Biochemist: The target is a transcription factor zinc-finger domain-containing protein from Gammaproteobacteria: MRYRFACSVDEEEDSSMQCPKCYGEMAKVSDDPVRVDQCSECHGLYFAQLDRQILEEIGSDTEIDSGDESLGAEYNEMVYVDCPKCNKMMDQRLTDNPVHIRFELCTSCHSGFLDAGELRQYMTEEYIEGFRALLPGE

The starting binder is an antibody Fv: VH: QVQLQESGPGLVKPSQTLSLTCSFSGFSLSDSNYAVGWIRQPSGKGLEWLAYIFSFGSKIYNPSLKSRLTISKDTSKNQVSLKITSVTAADTAVYFCARMESPKLDYWGQGTLVTVSS VL: DIQMTQSTSSLSASVGDRVTITCRASQRIINYLAWYQQKPGKAVKLLIYYASSLQSGVPSRFSGSGSGTDYTLTISSLQQEDFATYFCQQNFSYPLTFGQGTKLEIK

Modelled complex:
Amino acid sequence: MRYRFACSVDEEEDSSMQCPKCYGEMAKVSDDPVRVDQCSECHGLYFAQLDRQILEEIGSDTEIDSGDESLGAEYNEMVYVDCPKCNKMMDQRLTDNPVHIRFELCTSCHSGFLDAGELRQYMTEEYIEGFRALLPGE
Amino acid sequence: QVQLQESGPGLVKPSQTLSLTCSFSGFSLSDSNYAVGWIRQPSGKGLEWLAYIFSFGSKIYNPSLKSRLTISKDTSKNQVSLKITSVTAADTAVYFCARMESPKLDYWGQGTLVTVSS
Amino acid sequence: DIQMTQSTSSLSASVGDRVTITCRASQRIINYLAWYQQKPGKAVKLLIYYASSLQSGVPSRFSGSGSGTDYTLTISSLQQEDFATYFCQQNFSYPLTFGQGTKLEIK
Repeated sequence: MRYRFACSVDEEEDSSMQCPKCYGEMAKVSDDPVRVDQCSECHGLYFAQLDRQILEEIGSDTEIDSGDESLGAEYNEMVYVDCPKCNKMMDQRLTDNPVHIRFELCTSCHSGFLDAGELRQYMTEEYIEGFRALLPGE
Repeated sequence: QVQLQESGPGLVKPSQTLSLTCSFSGFSLSDSNYAVGWIRQPSGKGLEWLAYIFSFGSKIYNPSLKSRLTISKDTSKNQVSLKITSVTAADTAVYFCARMESPKLDYWGQGTLVTVSS
Repeated sequence: DIQMTQSTSSLSASVGDRVTITCRASQRIINYLAWYQQKPGKAVKLLIYYASSLQSGVPSRFSGSGSGTDYTLTISSLQQEDFATYFCQQNFSYPLTFGQGTKLEIK
């Protein structure tokens, strides 16, 4: 007789998700206020939840956005982005007024994707009103 | 059973507005998995992407034409519309609509010819 | 904008031949490339997406390969019904752009 042990889901947390943009390996970079994963290839950030409350809790703390902004810029106009949790196409959130903002948001689970450098940029005084307006209220 | 069909005016005079309609069946833009796009092909030339409209209402335009393009949808009628203002002979083409399901344009209409001529 | 180049505009081959059609992107597109078949009077047909994934209902004689900037459509044994124009398309970045097409003629 062979016994098999069930493992908890959390024991495999450190690299099972692929980047929704480039399919590179994702690694957790934060759990607070919400889980955030960073892609090893494109440096983009996947937020398990991205809404106005999460934005308020982040405040000015954008250190998790450690990636290369010139690399992030290569992915800013990307066409196809699927939510890795829902397997549905993410919505393209964008404005050009007064400044250019573009990112992906899953309307089913409210997860979000920001290219490298975008969190640092969108949380500044010039961008924050436009960014907040594109997010769900909770 | 996914089907898309374009309809348009056939002939449009220069400086006027070209209006196109895509009617489709076998899917709905109430489903977040889908978008509908417009692509055109001038005679003897390549294909040119014009615009997408997503189920959520988000719209993306080809930047070279953005100032002249308006895309819209009527989800309850399974229709997507495209308008092109201030047309010239360069807008003479076959116009296609197509369904997008990431990462592909998997179903296309047969196309409708629009000629811009005085 | 990403330019897509199909260096061959017209190609002649016989039934049973192996045919390759090439496509080059002006920058890397990380396999976001599709191949389409266009026949006169018919709707455009998707053959290959994500560089190498075969669309449902497309015969297995069609295959796609390549990476980075250089991509290839292969028809392993050409059939009479394969007479058409073939377009590549990058769908990595807006605006979506197409190659100018390769017309395949069967002798």

Where do they meet?

Structural biologist: Mainly along the target's stretch from Glu74 to Asp96. The light chain covers helical Glu74 and Tyr75 and the following loop, while the heavy chain reaches Asp91 and Gln92 on a strand. Both contact target Tyr80. Numbering is sequential along each chain. All structures and outcomes here come from computed predictions rather than measurements.

Biochemist: What does the first step, heavy-chain P103L, do?

Structural biologist: It is predicted to bind worse than the start. Leucine rests against target Tyr80 as proline does, but heavy-chain Tyr52 and Ser102 lose their hydrogen bonds to target Tyr80 and Asp82, respectively. Proline's rigidity may help shape CDR-H3.

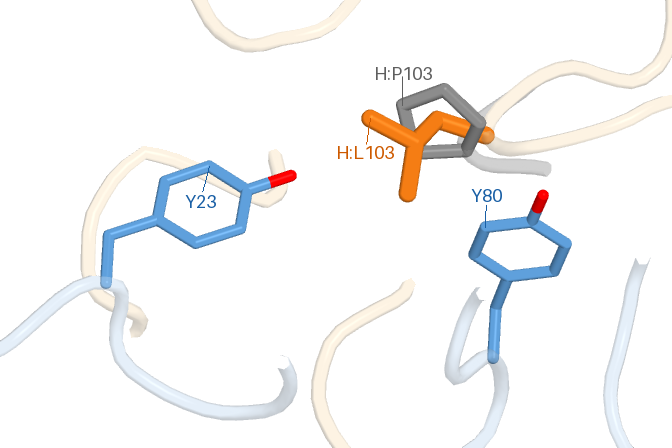
Heavy-chain P103L, with the old side chain gray, the new one orange, and target Tyr23 and Tyr80 blue. Only one of the repeated predictions is pictured each time, with dashes for its possible hydrogen bonds; the text counts only contacts that most of the models share.

Biochemist: What about heavy-chain S32T with F56G?

Structural biologist: The pair scores level with the start and is set aside. In CDR-H1, threonine only grazes target Lys88 and Met89, like serine, and also brushes Thr107 and Ser108. In CDR-H2, glycine gives up the phenylalanine's packing against target Asp91.

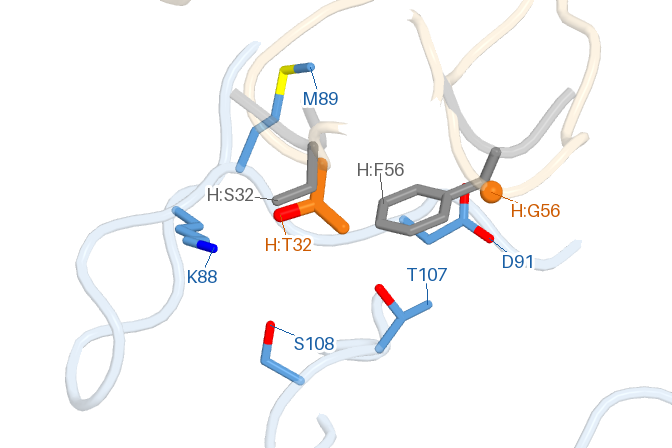
Heavy-chain S32T and F56G with target Lys88, Met89, Asp91, Thr107 and Ser108.

Biochemist: And heavy-chain F56G alone?

Structural biologist: Computed binding goes up, making this the running best. The contacts don't explain it: packing against target Asp91 fades, and hydrogen bonds to target Tyr80 and Lys21 disappear. Perhaps a greasy ring is a poor neighbour for a carboxylate. The comparison also suggests that S32T cancels the benefit in the previous step.

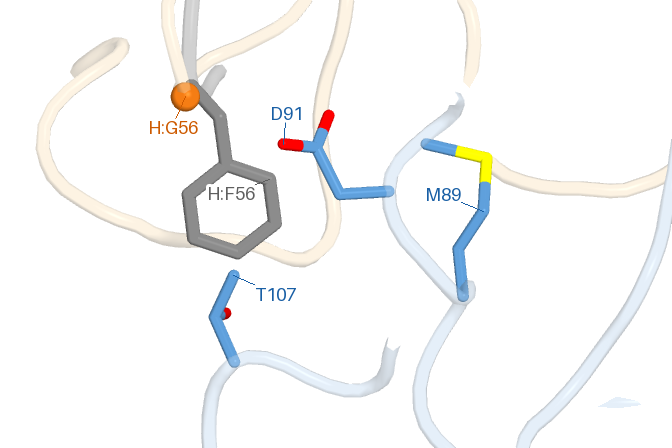
Heavy-chain F56G with target Met89, Asp91 and Thr107.

Biochemist: How does light-chain F92W fare?

Structural biologist: Computed binding is about unchanged, so phenylalanine stays. Either CDR-L3 ring lies against target Tyr75 and Met78, with a backbone hydrogen bond to Val79. The larger ring brings no new partner, and light-chain Arg28 loses its salt bridge to target Glu74.

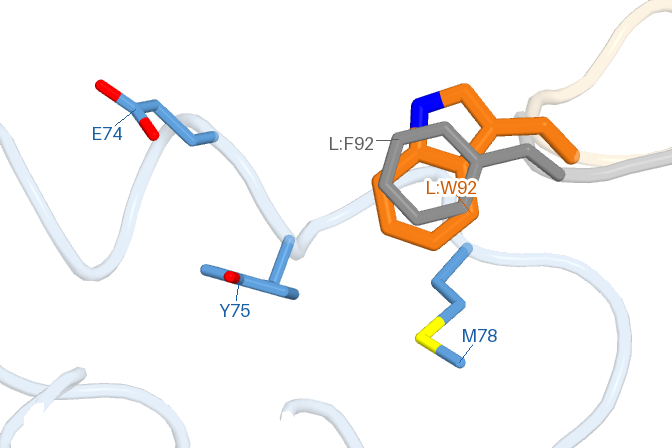
Light-chain F92W with target Glu74, Tyr75 and Met78.

Biochemist: And light-chain Y50W?

Structural biologist: It scores below the running best. This CDR-L2 tyrosine now only skims target Tyr23, whereas tryptophan presses against both Tyr23 and Met1. Heavy-chain Tyr52 regains its bond to target Tyr80, but the salt bridge to target Glu74 goes. F92W tolerates that same loss, so it is an incomplete explanation.

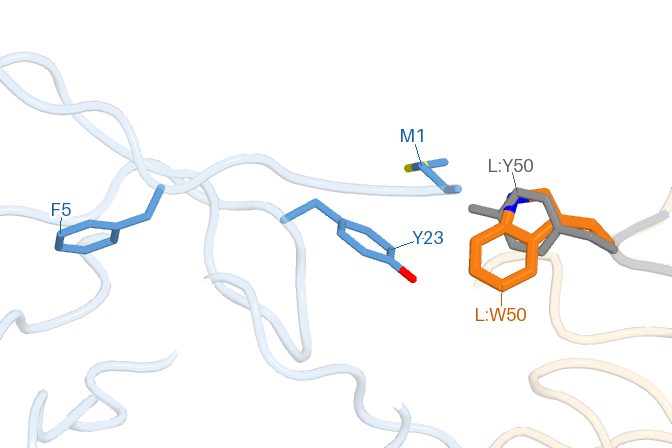
Light-chain Y50W with target Met1, Phe5 and Tyr23.

Biochemist: What happens with heavy-chain F54Q and K59A?

Structural biologist: The design is predicted to bind better, and both CDR-H2 mutations carry forward. Where Phe54 leans on target Met89 and Gln92, glutamine hydrogen-bonds to the backbone of Met90 and Gln92 and lies against Asp91. An amide plausibly suits that exposed backbone. Position 59 hardly reaches target Leu94 either way, but neither mutation is tested alone, so the credit belongs to the pair.

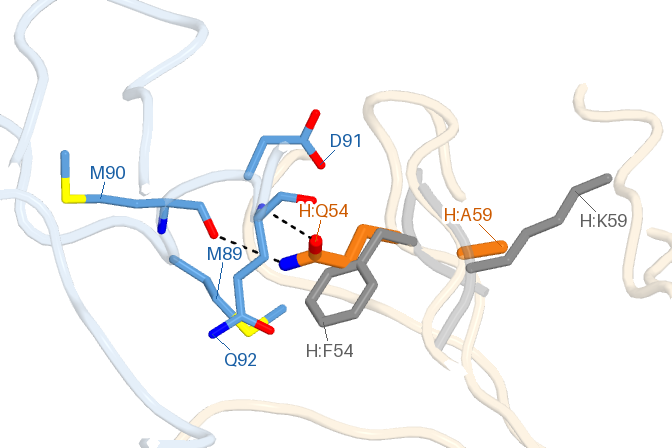
Heavy-chain F54Q and K59A with target Met89, Met90, Asp91 and Gln92.

Biochemist: What about heavy-chain A35I?

Structural biologist: Computed binding goes down, so alanine remains. Isoleucine turns a glancing CDR-H1 contact with target Met89 into real packing. That doesn't account for the drop, though a branched side chain might crowd its neighbours.

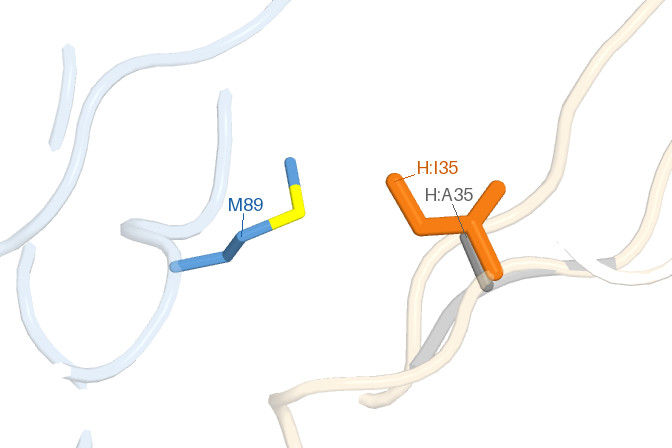
Heavy-chain A35I with target Met89.

Biochemist: And heavy-chain M100G with S102G?

Structural biologist: They score far below the running best. Beforehand, both CDR-H3 residues sit against target Tyr80, with Met100 also touching target Met89 and Ser102 hydrogen-bonding to target Asp82. Afterwards, the antibody cannot be placed reliably. Two glycines probably strip away support and loosen the loop, though their effects can't be separated.

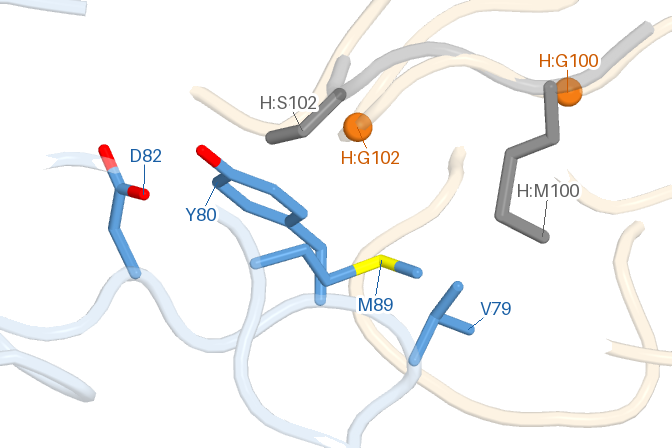
Heavy-chain M100G and S102G with target Val79, Tyr80, Asp82 and Met89.

Biochemist: What does light-chain I30R do?

Structural biologist: It roughly ties with the running best and isn't kept. In CDR-L1, isoleucine's packing against target Tyr75 gives way to a hydrogen bond with that tyrosine and a salt bridge to Glu74. The polar contacts may simply repay the lost hydrophobic one.

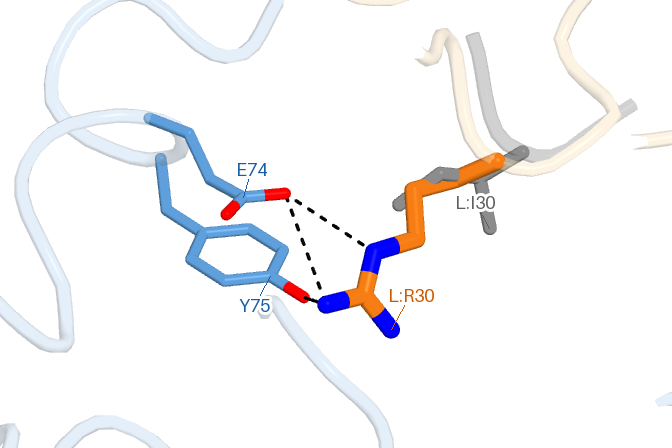
Light-chain I30R with target Glu74 and Tyr75.

Biochemist: How about heavy-chain S32G with light-chain Y94R?

Structural biologist: This pair scores above the running best and replaces it. In CDR-L3, arginine keeps tyrosine's hydrogen bonds to target Gln92 and the Glu77 backbone. It trades packing against target Met78 and Val79 for a salt bridge to Glu77 and a hydrogen bond to the Met78 backbone. These may outweigh the nearby positive charge of target Arg102. Heavy-chain position 32 stays peripheral, although its contribution isn't isolated.

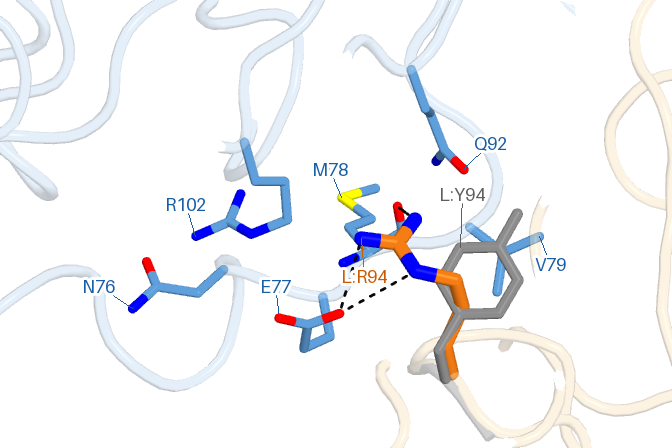
Light-chain Y94R with target Glu77, Met78, Val79, Gln92 and Arg102.

Biochemist: And light-chain Y32K with N91L?

Structural biologist: That design is predicted to bind far worse. Lysine retains the CDR-L1 tyrosine's hydrogen bond to target Tyr23 and contact with Met78. In CDR-L3, however, leucine loses asparagine's packing against target Tyr80 and merely brushes Val79. Light-chain Arg94 also loses its bond to the target's Met78 backbone. These losses may matter, but either mutation could be responsible.

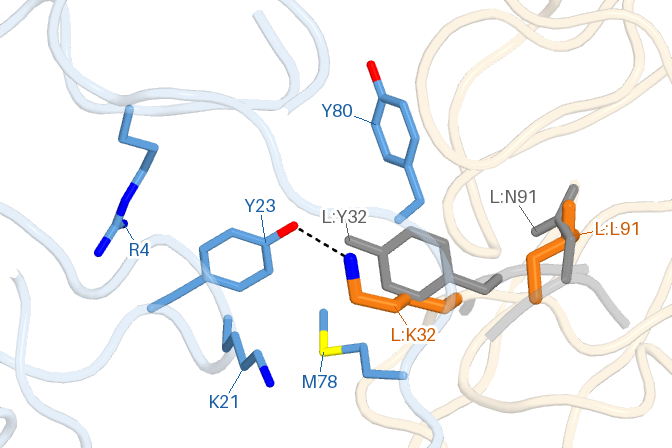
Light-chain Y32K and N91L with target Tyr23, Met78 and Tyr80.

Biochemist: What comes of heavy-chain S102R with light-chain R28K?

Structural biologist: Computed binding falls steeply. The new arginine stays against target Tyr80, replaces serine's hydrogen bond to Asp82 with a salt bridge, and bonds to the Asn87 backbone. Yet light-chain Lys28 finds no stable partner, giving up the links to target Glu74 and Tyr75. Target Tyr80 also loses contacts with heavy-chain Met100 and Lys104 and light-chain Asn91. Together, the losses probably outweigh the gains.

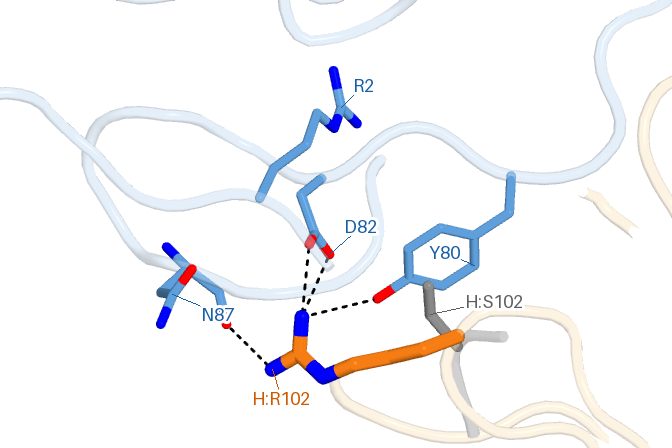
Heavy-chain S102R with target Tyr80, Asp82 and Asn87.

Biochemist: And heavy-chain G32M?

Structural biologist: Predicted binding holds steady, and glycine stays. Methionine settles against target Lys88, Thr107 and Ser108, where glycine makes little contact. Extra packing at this edge seems to offer little.

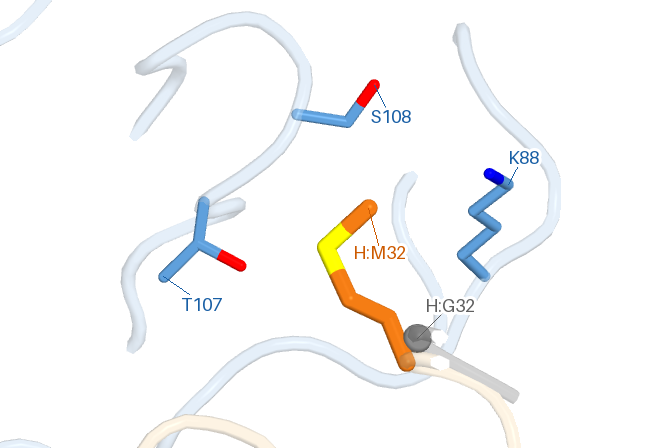
Heavy-chain G32M with target Lys88, Thr107 and Ser108.

Biochemist: What about light-chain F92Y?

Structural biologist: It scores below the running best. Tyrosine keeps the contact with target Met78 and the backbone bond to Val79, but loses phenylalanine's packing against Glu74 and Tyr75. Light-chain Arg28 loses its salt bridge too. Since tryptophan is tolerated in an earlier design, the hydroxyl is a likelier cause than bulk alone.

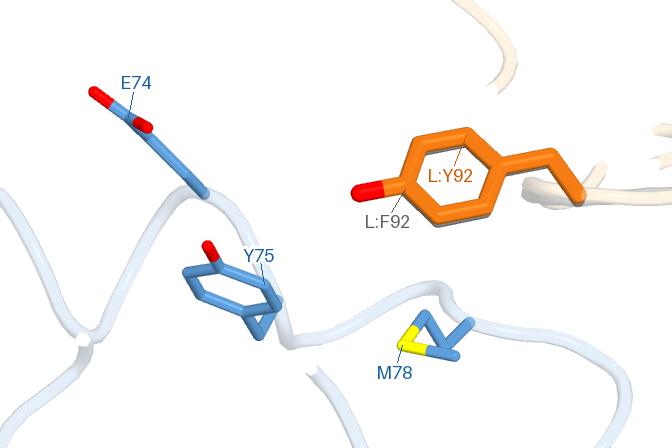
Light-chain F92Y with target Glu74, Tyr75 and Met78.

Biochemist: Which design comes out best overall?

Structural biologist: The one carrying heavy-chain S32G, F54Q, F56G and K59A with light-chain Y94R. It is predicted to bind far better than the start, with a confidently modelled interface.

Its sequence is: VH: QVQLQESGPGLVKPSQTLSLTCSFSGFSLSDGNYAVGWIRQPSGKGLEWLAYIQSGGSAIYNPSLKSRLTISKDTSKNQVSLKITSVTAADTAVYFCARMESPKLDYWGQGTLVTVSS VL: DIQMTQSTSSLSASVGDRVTITCRASQRIINYLAWYQQKPGKAVKLLIYYASSLQSGVPSRFSGSGSGTDYTLTISSLQQEDFATYFCQQNFSRPLTFGQGTKLEIK

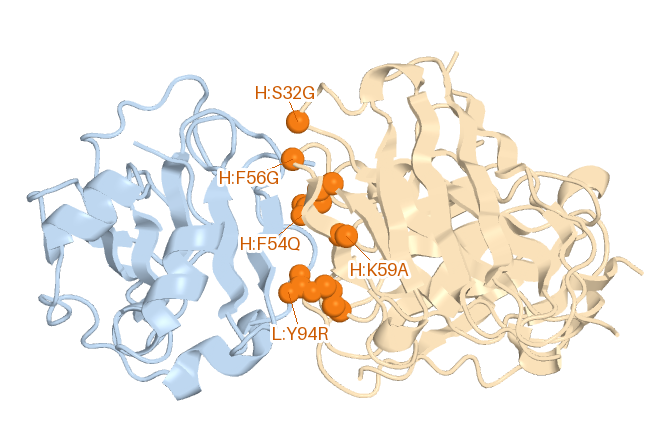
The final complex, with the target pale blue, the binder pale orange, and side chains that differ from the start as orange spheres.

Biochemist: So what does this target want from a binder?

Structural biologist: The predictions favor keeping target Tyr80 surrounded by heavy-chain Met100 and a small, polar Ser102, along with light-chain Asn91, while retaining proline at heavy-chain 103. Target Glu74 and Tyr75 suit light-chain Arg28 and a nonpolar ring at light-chain 92. The best design also offers target Glu77 a positive charge from light-chain 94 and the backbone around target Gln92 an amide from heavy-chain 54, though each arrives with a second mutation. Beside target Asp91, glycine is favored over phenylalanine at heavy-chain 56.

The predictions argue against extra bulk at heavy-chain 35 or light-chain 50, tyrosine at light-chain 92, and especially paired mutations that dismantle the packing around target Tyr80.